Scientist: How does a nanobody hold a surface that mixes greasy side chains, exposed backbone and charges of both signs? That is the problem posed by this site on a bacterial Dabb family protein.

The target: MSTTEKKPVEHLVILRWKSTASESAKKDAEEAIASLPKQIPGIDAYVGGRQNSPEAPGRGWDFGFRMTFRDIESRDVYLTHPVHVDVKTRFIEPIMDAAVVFDFEH

The starting nanobody: EVQLVESGGGLVQAGGSLRLSCAASGSIGTRYWSRWYRQAPGKQRELVASIFYSGKTQYVDSVKGRFTISRDNAENTLYLQMNSLKPEDTAVYYCWDEIYGIILRFYWGQGTQVTVSS

The predicted pose of the binder on its target:
């Protein structure tokens, strides 16, 4: 049996919503994403927020979040977890134009 | 820009088989999730099958054991093998891809008609 030290994974996502997205749909998506840590094991921390940088006015990126996963295995389970897929398909995909995803271990 | 083009639809008798293809053209990045949806007249579009880049698949209950989603990464093509077709499978079938290029975006195909006669 190989013993490997588990390292947390930071999962960073920046989202751009479609120009047609309503404020209520954006708010619902933000709340649904924020609810994931209590429903999916292995998410040790979550922060999310709307773009407020003065350095990037008019770029169109709207919302960003970071999830801290216990390890790579927990992050991989999350990617296909039914609750995550449900939130993604019901709340995010109808209003999302594009995203940037950046993951790293530490 | 990525374009998705479905093919392989047509008219088939109940109990028959069809294989749908969805070819991606353009400068394609990595497919993350790929899916087939269908929309019957007067109904909302529904998920039929999905495949994750790891190869993990999911199906709606009504097609389990009859339909198989697969893809050929070398040919940038997504497939739906449809066996034991029923009149209830009659719909326009759409492919959908989540693709990482420089940024992550979703793409839809134009749809291909499948008609299953009794």
């Amino acid at each position: 049996m190989s013993t490997t030290e588990k390292k947390p994974v930071e999962h960073l996502v920046i989202l751009r919503w479609k120009s047609t997205a309503s404020e209520s749909a954006k708010k619902d998506a933000e709340e649904a994403i924020a609810s994931l840590p209590k429903q999916i094991p292995g998410i040790d921390a979550y922060v999310g927020g709307r773009q407020n940088s003065p350095e990037a006015p008019g770029r169109g990126w709207d919302f960003g979040f970071r999830m801290t996963f216990r390890d790579i295995e927990s992050r991989d389970v999350y990617l296909t977890h039914p609750v995550h897929v449900d939130v993604k398909t019901r709340f995010i995909e109808p209003i999302m134009d594009a995203a940037v995803v950046f993951d790293f271990e530490h | 820009e990525v374009q998705l083009v479905e093919s392989g639809g047509g008219l088939v008798q109940a109990g028959g088989s069809l294989r749908l293809s969805c070819a991606a053209s353009g400068s394609i990045g990595t497919r993350y999730w790929s899916r087939w949806y269908r929309q019957a007249p007067g109904k909302q579009r529904e998920l039929v099958a999905s495949i994750f880049y790891s190869g993990k698949t999911q199906y709606v209950d009504s097609v389990k054991g009859r339909f198989t989603i697969s893809r050929d990464n070398a040919e940038n093509t997504l497939y739906l093998q449809m066996n034991s077709l029923k009149p209830e499978d009659t719909a326009v079938y759409y492919c959908w891809d989540e693709i990482y290029g420089i940024i992550l975006r979703f793409y839809w195909g134009q749809g291909t008609q499948v008609t299953v006669s009794s």

Colleague: Every structure and effect on binding here comes from computation, not experiment. Numbering runs sequentially along each chain, not by an antibody scheme. The binder's CDR1 and CDR2 face the target's helical L79, T80 and V85. CDR3 reaches the target's K88 and E93 and lies along the strand from D97 to V101.

Scientist: Each step changes the working design, the best so far. Do K56R and L104D weaken or strengthen the binder's grip?

Colleague: They weaken the predicted grip greatly, so neither stays. In CDR2, K56 hydrogen-bonds to target T80, while CDR3's L104 rests on target A99 and pairs with its backbone. The variant cannot be placed reliably. A charge beside nonpolar A99 may be costly, but either change could be responsible.

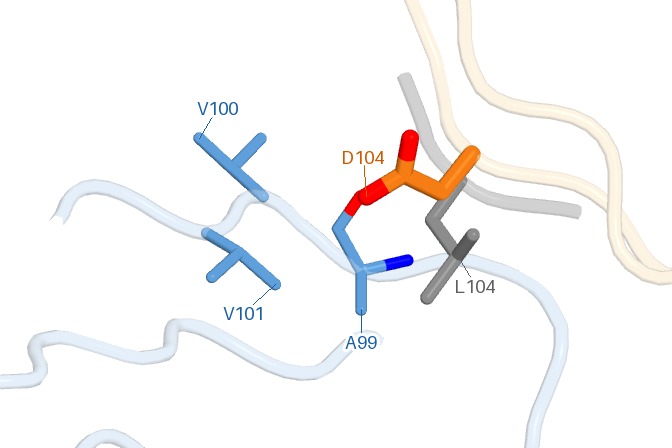
L104D, laid onto the earlier pose near target A99, V100 and V101, with the old side chain gray, the new orange and the target blue. Only one of the repeated predictions is pictured each time, with dashes for its possible hydrogen bonds; the discussion ignores those that don't recur across predictions.

Scientist: Which direction does binding move with K56V and I103V?

Colleague: Upward, by prediction, and both enter the working design. V56 loses the hydrogen bond and only grazes target T80. In CDR3, the smaller V103 keeps target W61 and A98 but releases V100. These losses don't explain the gain, and the credit can't be divided.

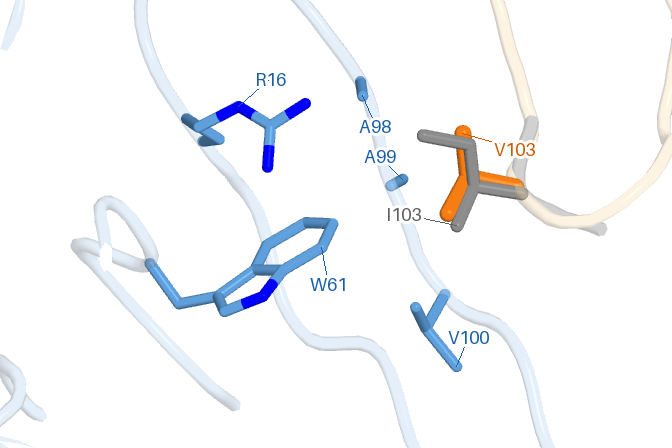
I103V beside target W61, A98 and V100.

Scientist: If the binder carried Y100R and R105A, would binding get stronger?

Colleague: No, it is predicted to weaken. CDR3's Y100 lies against target V100 and V101 and hydrogen-bonds to the V101 backbone, whereas arginine hardly reaches V101. Alanine gives up R105's salt bridge to target D97 and its contact with A98. Both changes loosen contact with the strand, a likely cause.

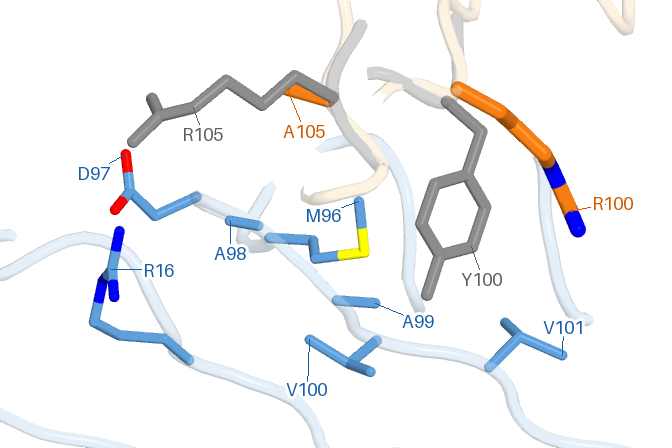
R105A and Y100R along target D97 to V101.

Scientist: True or false: W96Y makes it a weaker binder.

Colleague: True, far weaker in the prediction. At the base of CDR3, W96 presses against target E93. Tyrosine keeps that contact and adds a hydrogen bond, and binder R35 and Y37 gain bonds to target T89. The contacts don't explain the drop; perhaps tryptophan's larger ring supports the loop.

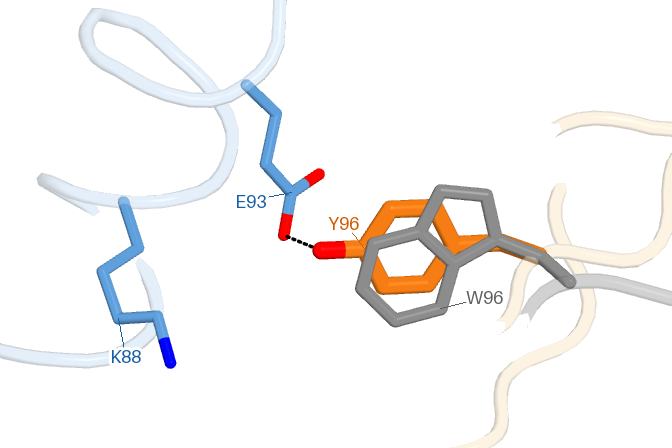
W96Y near target K88 and E93.

Scientist: Does V56T tighten or loosen the grip?

Colleague: Neither, the predicted grip is essentially unchanged, and valine stays. Swapping a methyl for a hydroxyl removes a faint contact with target T80, which apparently contributes little.

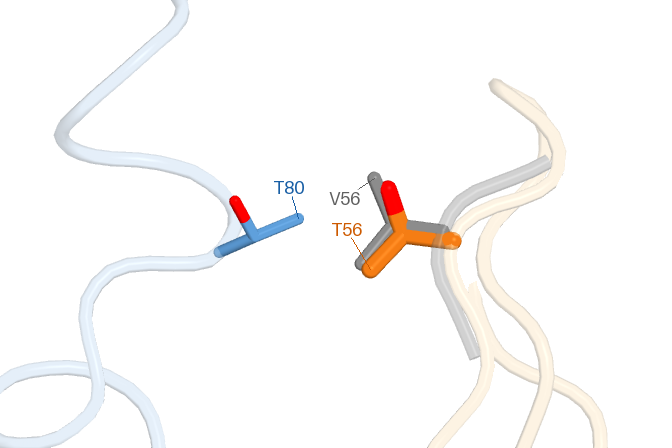
V56T near target T80.

Scientist: Which way does binding go with V56I and L104M?

Colleague: Downward, as modelled. I56 skims target T80 as valine does, and M104 retains leucine's packing and backbone bond with target A99. Methionine's flexibility might cost something, but the contacts offer no explanation.

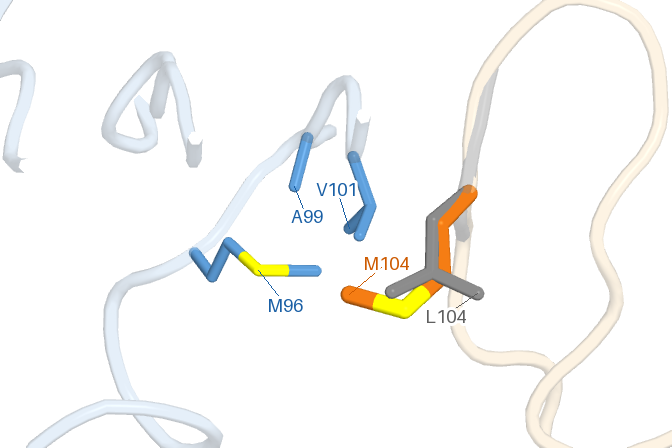
L104M beside target M96, A99 and V101.

Scientist: Would binding get stronger with Y32P and F106Q?

Colleague: Yes, it is predicted to strengthen, and both are carried forward. Position 32, in CDR1, makes no lasting target contact either way. In CDR3, Q106 lies against target E93 and M96, as phenylalanine does. Proline may stiffen its loop, or an amide may suit the charged neighbour; the pairing leaves that open.

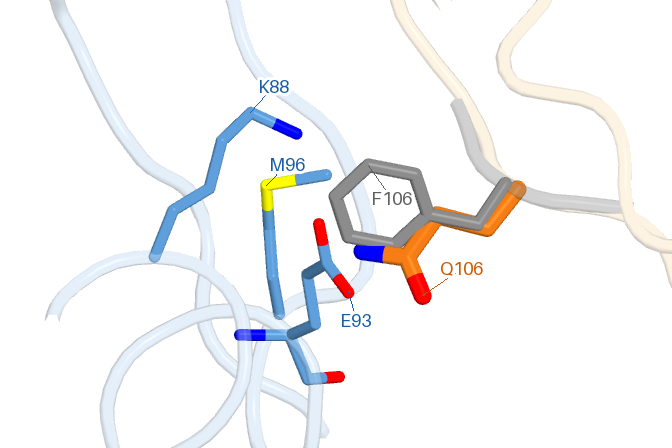
F106Q near target K88, E93 and M96.

Scientist: True or false: Y100W with Q106L weakens binding.

Colleague: True, predicted binding falls. W100 still covers target V100 and V101 but lacks tyrosine's hydrogen bond to the V101 backbone. L106 keeps target E93 and M96 but offers the acid no polar group. Either loss could matter.

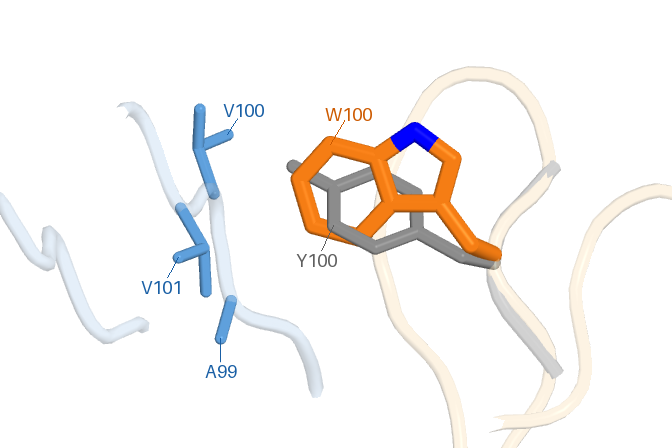
Y100W beside target A99, V100 and V101.

Scientist: Does Q58K weaken or strengthen the hold?

Colleague: Neither, the computed hold is about the same, so glutamine remains. In CDR2, Q58 hydrogen-bonds to the backbone of target T80, while lysine finds no consistent partner. That bond seems dispensable, perhaps because water can replace it.

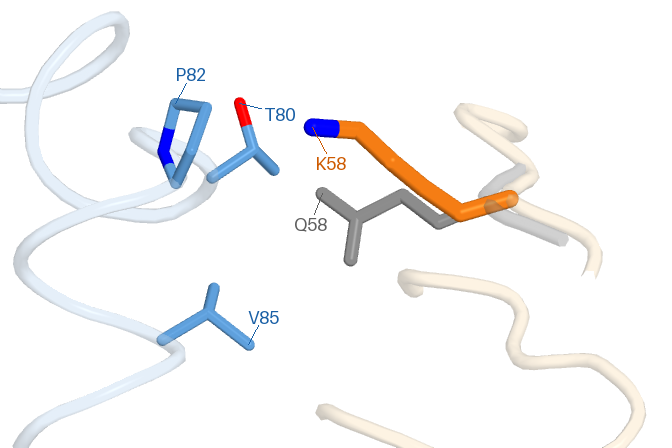
Q58K near target T80, P82 and V85.

Scientist: Where does binding move with V56Y?

Colleague: Nowhere; the prediction stays flat, and V56 is kept. Valine now rests on target T80, and so does tyrosine. There seems to be room for a ring but little reward.

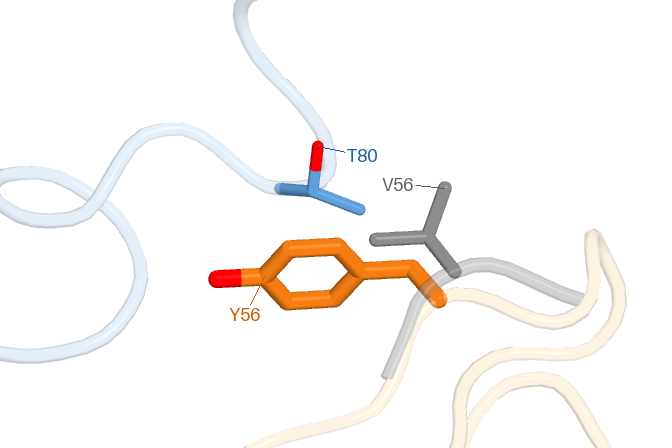
V56Y beside target T80.

Scientist: If it carried Q58M and L104Y, would it bind more strongly?

Colleague: No, it is expected to bind more weakly. M58 trades the backbone hydrogen bond for packing on target T80 and V85. Y104 preserves both interactions with target A99, but binder Q106 loses target E93. The bulky ring may shift CDR3, though its effect isn't isolated.

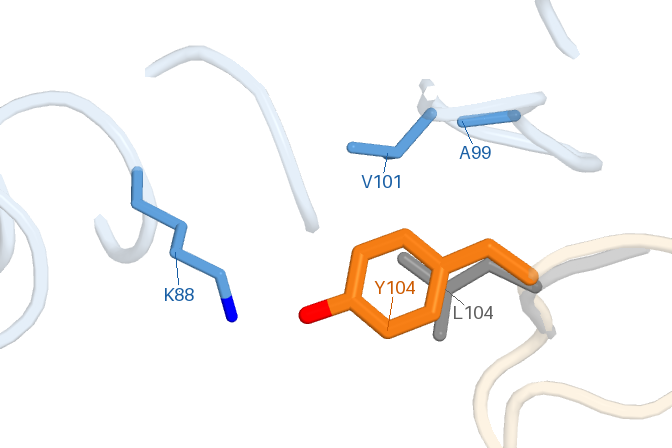
L104Y near target K88, A99 and V101.

Scientist: True or false: F52L with R105K makes a weaker binder.

Colleague: True, according to the prediction. CDR2's F52 spans target L79 and T80, whereas leucine reaches only T80. Binder Y53 picks up L79, but W33 and V56 lose T80. K105 keeps arginine's contacts, including the bridge to target D97, so poorer packing on the helix is a plausible cause.

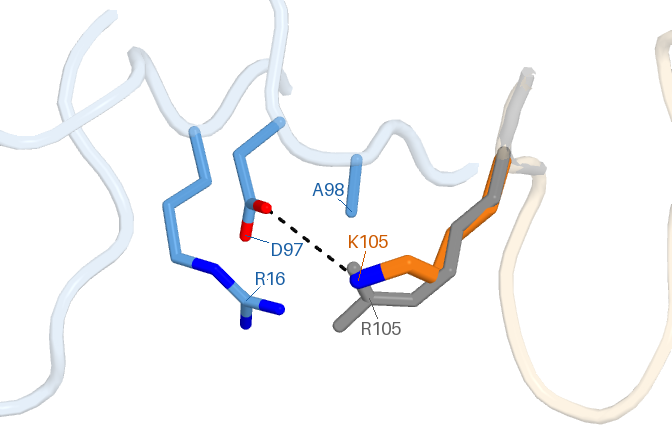
R105K near target R16, D97 and A98.

Scientist: Do V56H and E98Q strengthen or weaken the grip?

Colleague: They weaken the modelled grip. H56 still meets target T80. In CDR3, E98 forms a salt bridge with target K88 while sitting near the like-charged E93. Neutral glutamine removes that repulsion but also the bridge, only brushing K88. I suspect the bridge, since position 56 tolerates threonine and tyrosine.

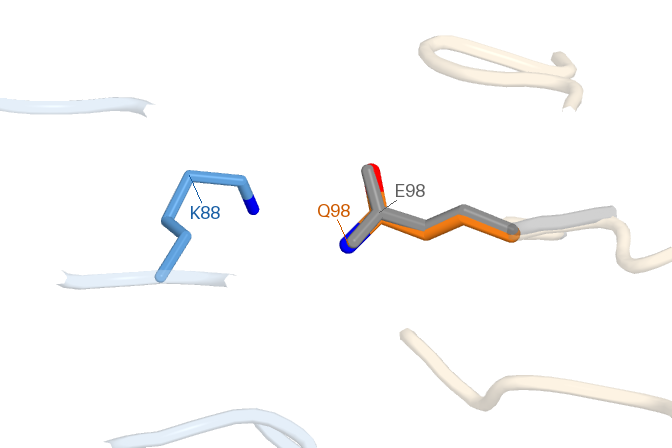
E98Q beside target K88.

Scientist: Which direction does Q106Y take binding?

Colleague: Downward, by prediction. Tyrosine meets target E93 and M96 just as glutamine does, while binder R35 moves away from target K88 and hydrogen-bonds to T89. Nothing there explains the loss, though a ring may fit this spot less well.

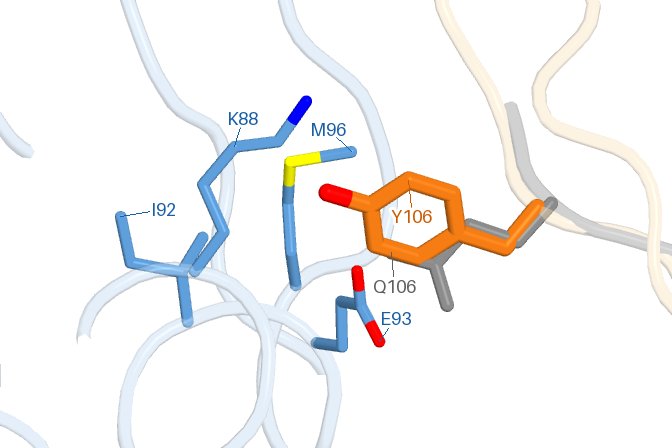
Q106Y among target K88, I92, E93 and M96.

Scientist: Would W96K and R105Y make binding stronger?

Colleague: No, predicted binding weakens instead. K96 replaces ring packing on target E93 with a salt bridge. Y105 swaps repulsion from target R16 for a hydrogen bond but abandons the D97 bridge, and neighbouring contacts rearrange. The new polar links apparently don't repay the combined losses.

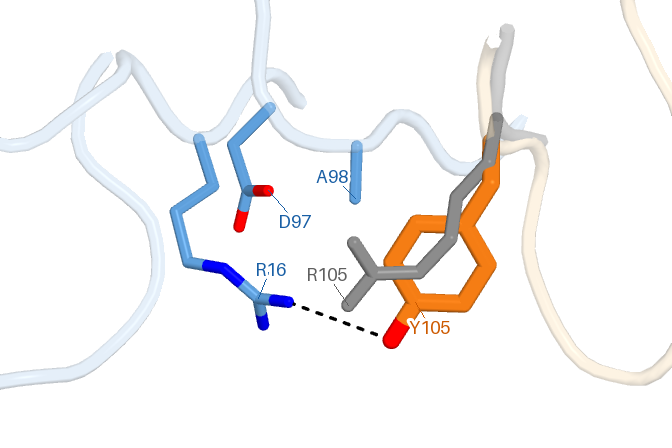
R105Y near target R16, D97 and A98.

Scientist: True or false: E98D with L104I weakens the binder.

Colleague: True, and the predicted loss is large. The shorter D98 still bridges to target K88, and I104 keeps A99 and adds V101. However, binder Y100 loses its packing and hydrogen bond on the strand. Either the shorter reach or isoleucine's branching may pull CDR3 out of position.

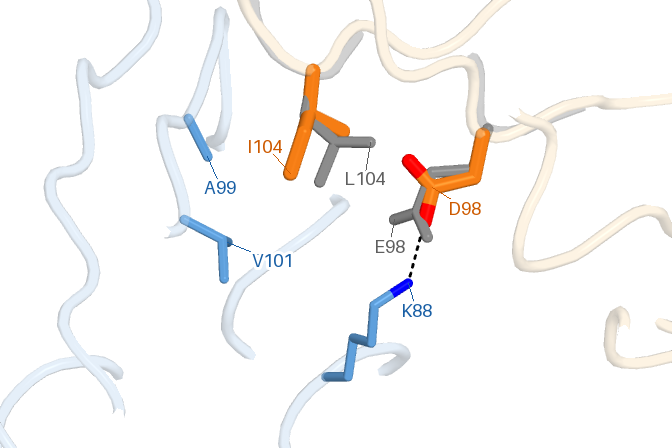
L104I and E98D near target K88, A99 and V101.

Scientist: Does R31F loosen or tighten the grip?

Colleague: It tightens the predicted grip and joins the working design. Neither residue at this CDR1 position makes a persistent target contact. Elsewhere, binder L104 gains target M96 and Y100 loses V100. The effect looks indirect, perhaps through loop shape or the removed charge.

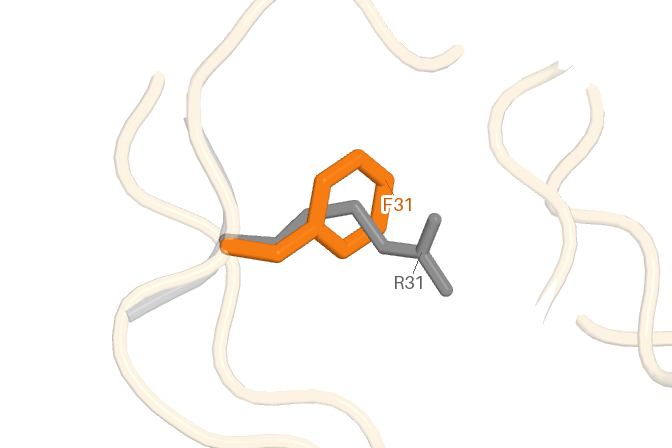
R31F, with no target residue close enough to be drawn.

Scientist: Which way does binding move with W33R and Y100F?

Colleague: Far downward in the prediction, so both are dropped. CDR1's W33 covers target T80 and V85. Arginine instead bridges to target E93 and crowds the positive K88, and binder E98 loses its bridge to that lysine. F100 still touches target V101 but has no hydroxyl for the backbone bond. Both changes could contribute.

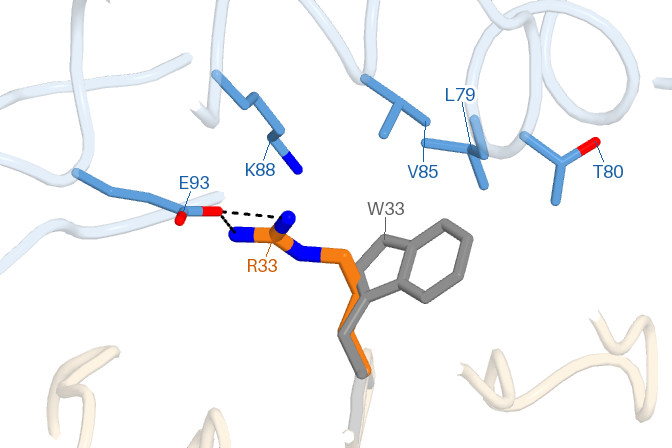
W33R among target L79, T80, V85, K88 and E93.

Scientist: Which design comes out best overall?

Colleague: The one carrying R31F, Y32P, K56V, I103V and F106Q. It is predicted to bind far better than the start, with a confidently modelled interface.

Its sequence: EVQLVESGGGLVQAGGSLRLSCAASGSIGTFPWSRWYRQAPGKQRELVASIFYSGVTQYVDSVKGRFTISRDNAENTLYLQMNSLKPEDTAVYYCWDEIYGIVLRQYWGQGTQVTVSS

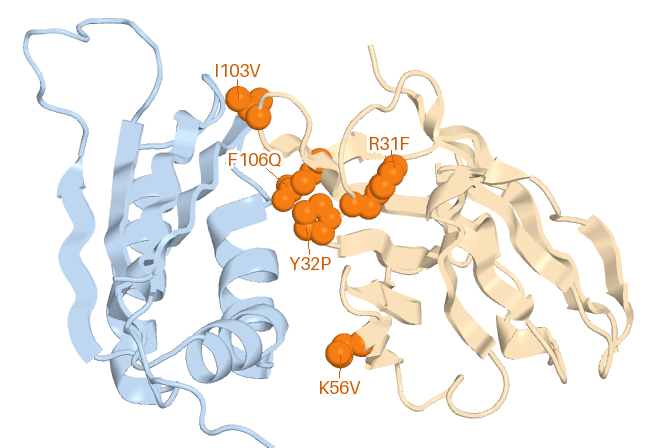
The final complex, with the target pale blue, the binder pale orange and the changed side chains as orange spheres.

Scientist: What does this target want from a binder?

Colleague: The predictions favor aromatic cover on the helix around target L79, T80 and V85, supplied by binder W33 and F52. Along the target's strand, they favor Y100 with its hydroxyl for the V101 backbone, compact V103 against W61 and A98, and L104 paired with A99. They also favor complementary charges: binder E98 for target K88, R105 for D97, and R35, never varied, for E93. Much of this rests on paired changes, so individual roles are inferred.

Single changes support tryptophan at binder position 96 and glutamine over tyrosine at 106, both against target E93, and phenylalanine over arginine at 31, away from the contact surface. P32 belongs to a favored pair, and positions 56 and 58 allow some variety.

The predictions argue against replacing W96 or L104, trading the interface aromatics for charges, and shortening or neutralizing E98. An extra hydrogen bond or salt bridge is not, by itself, a reason to expect stronger binding.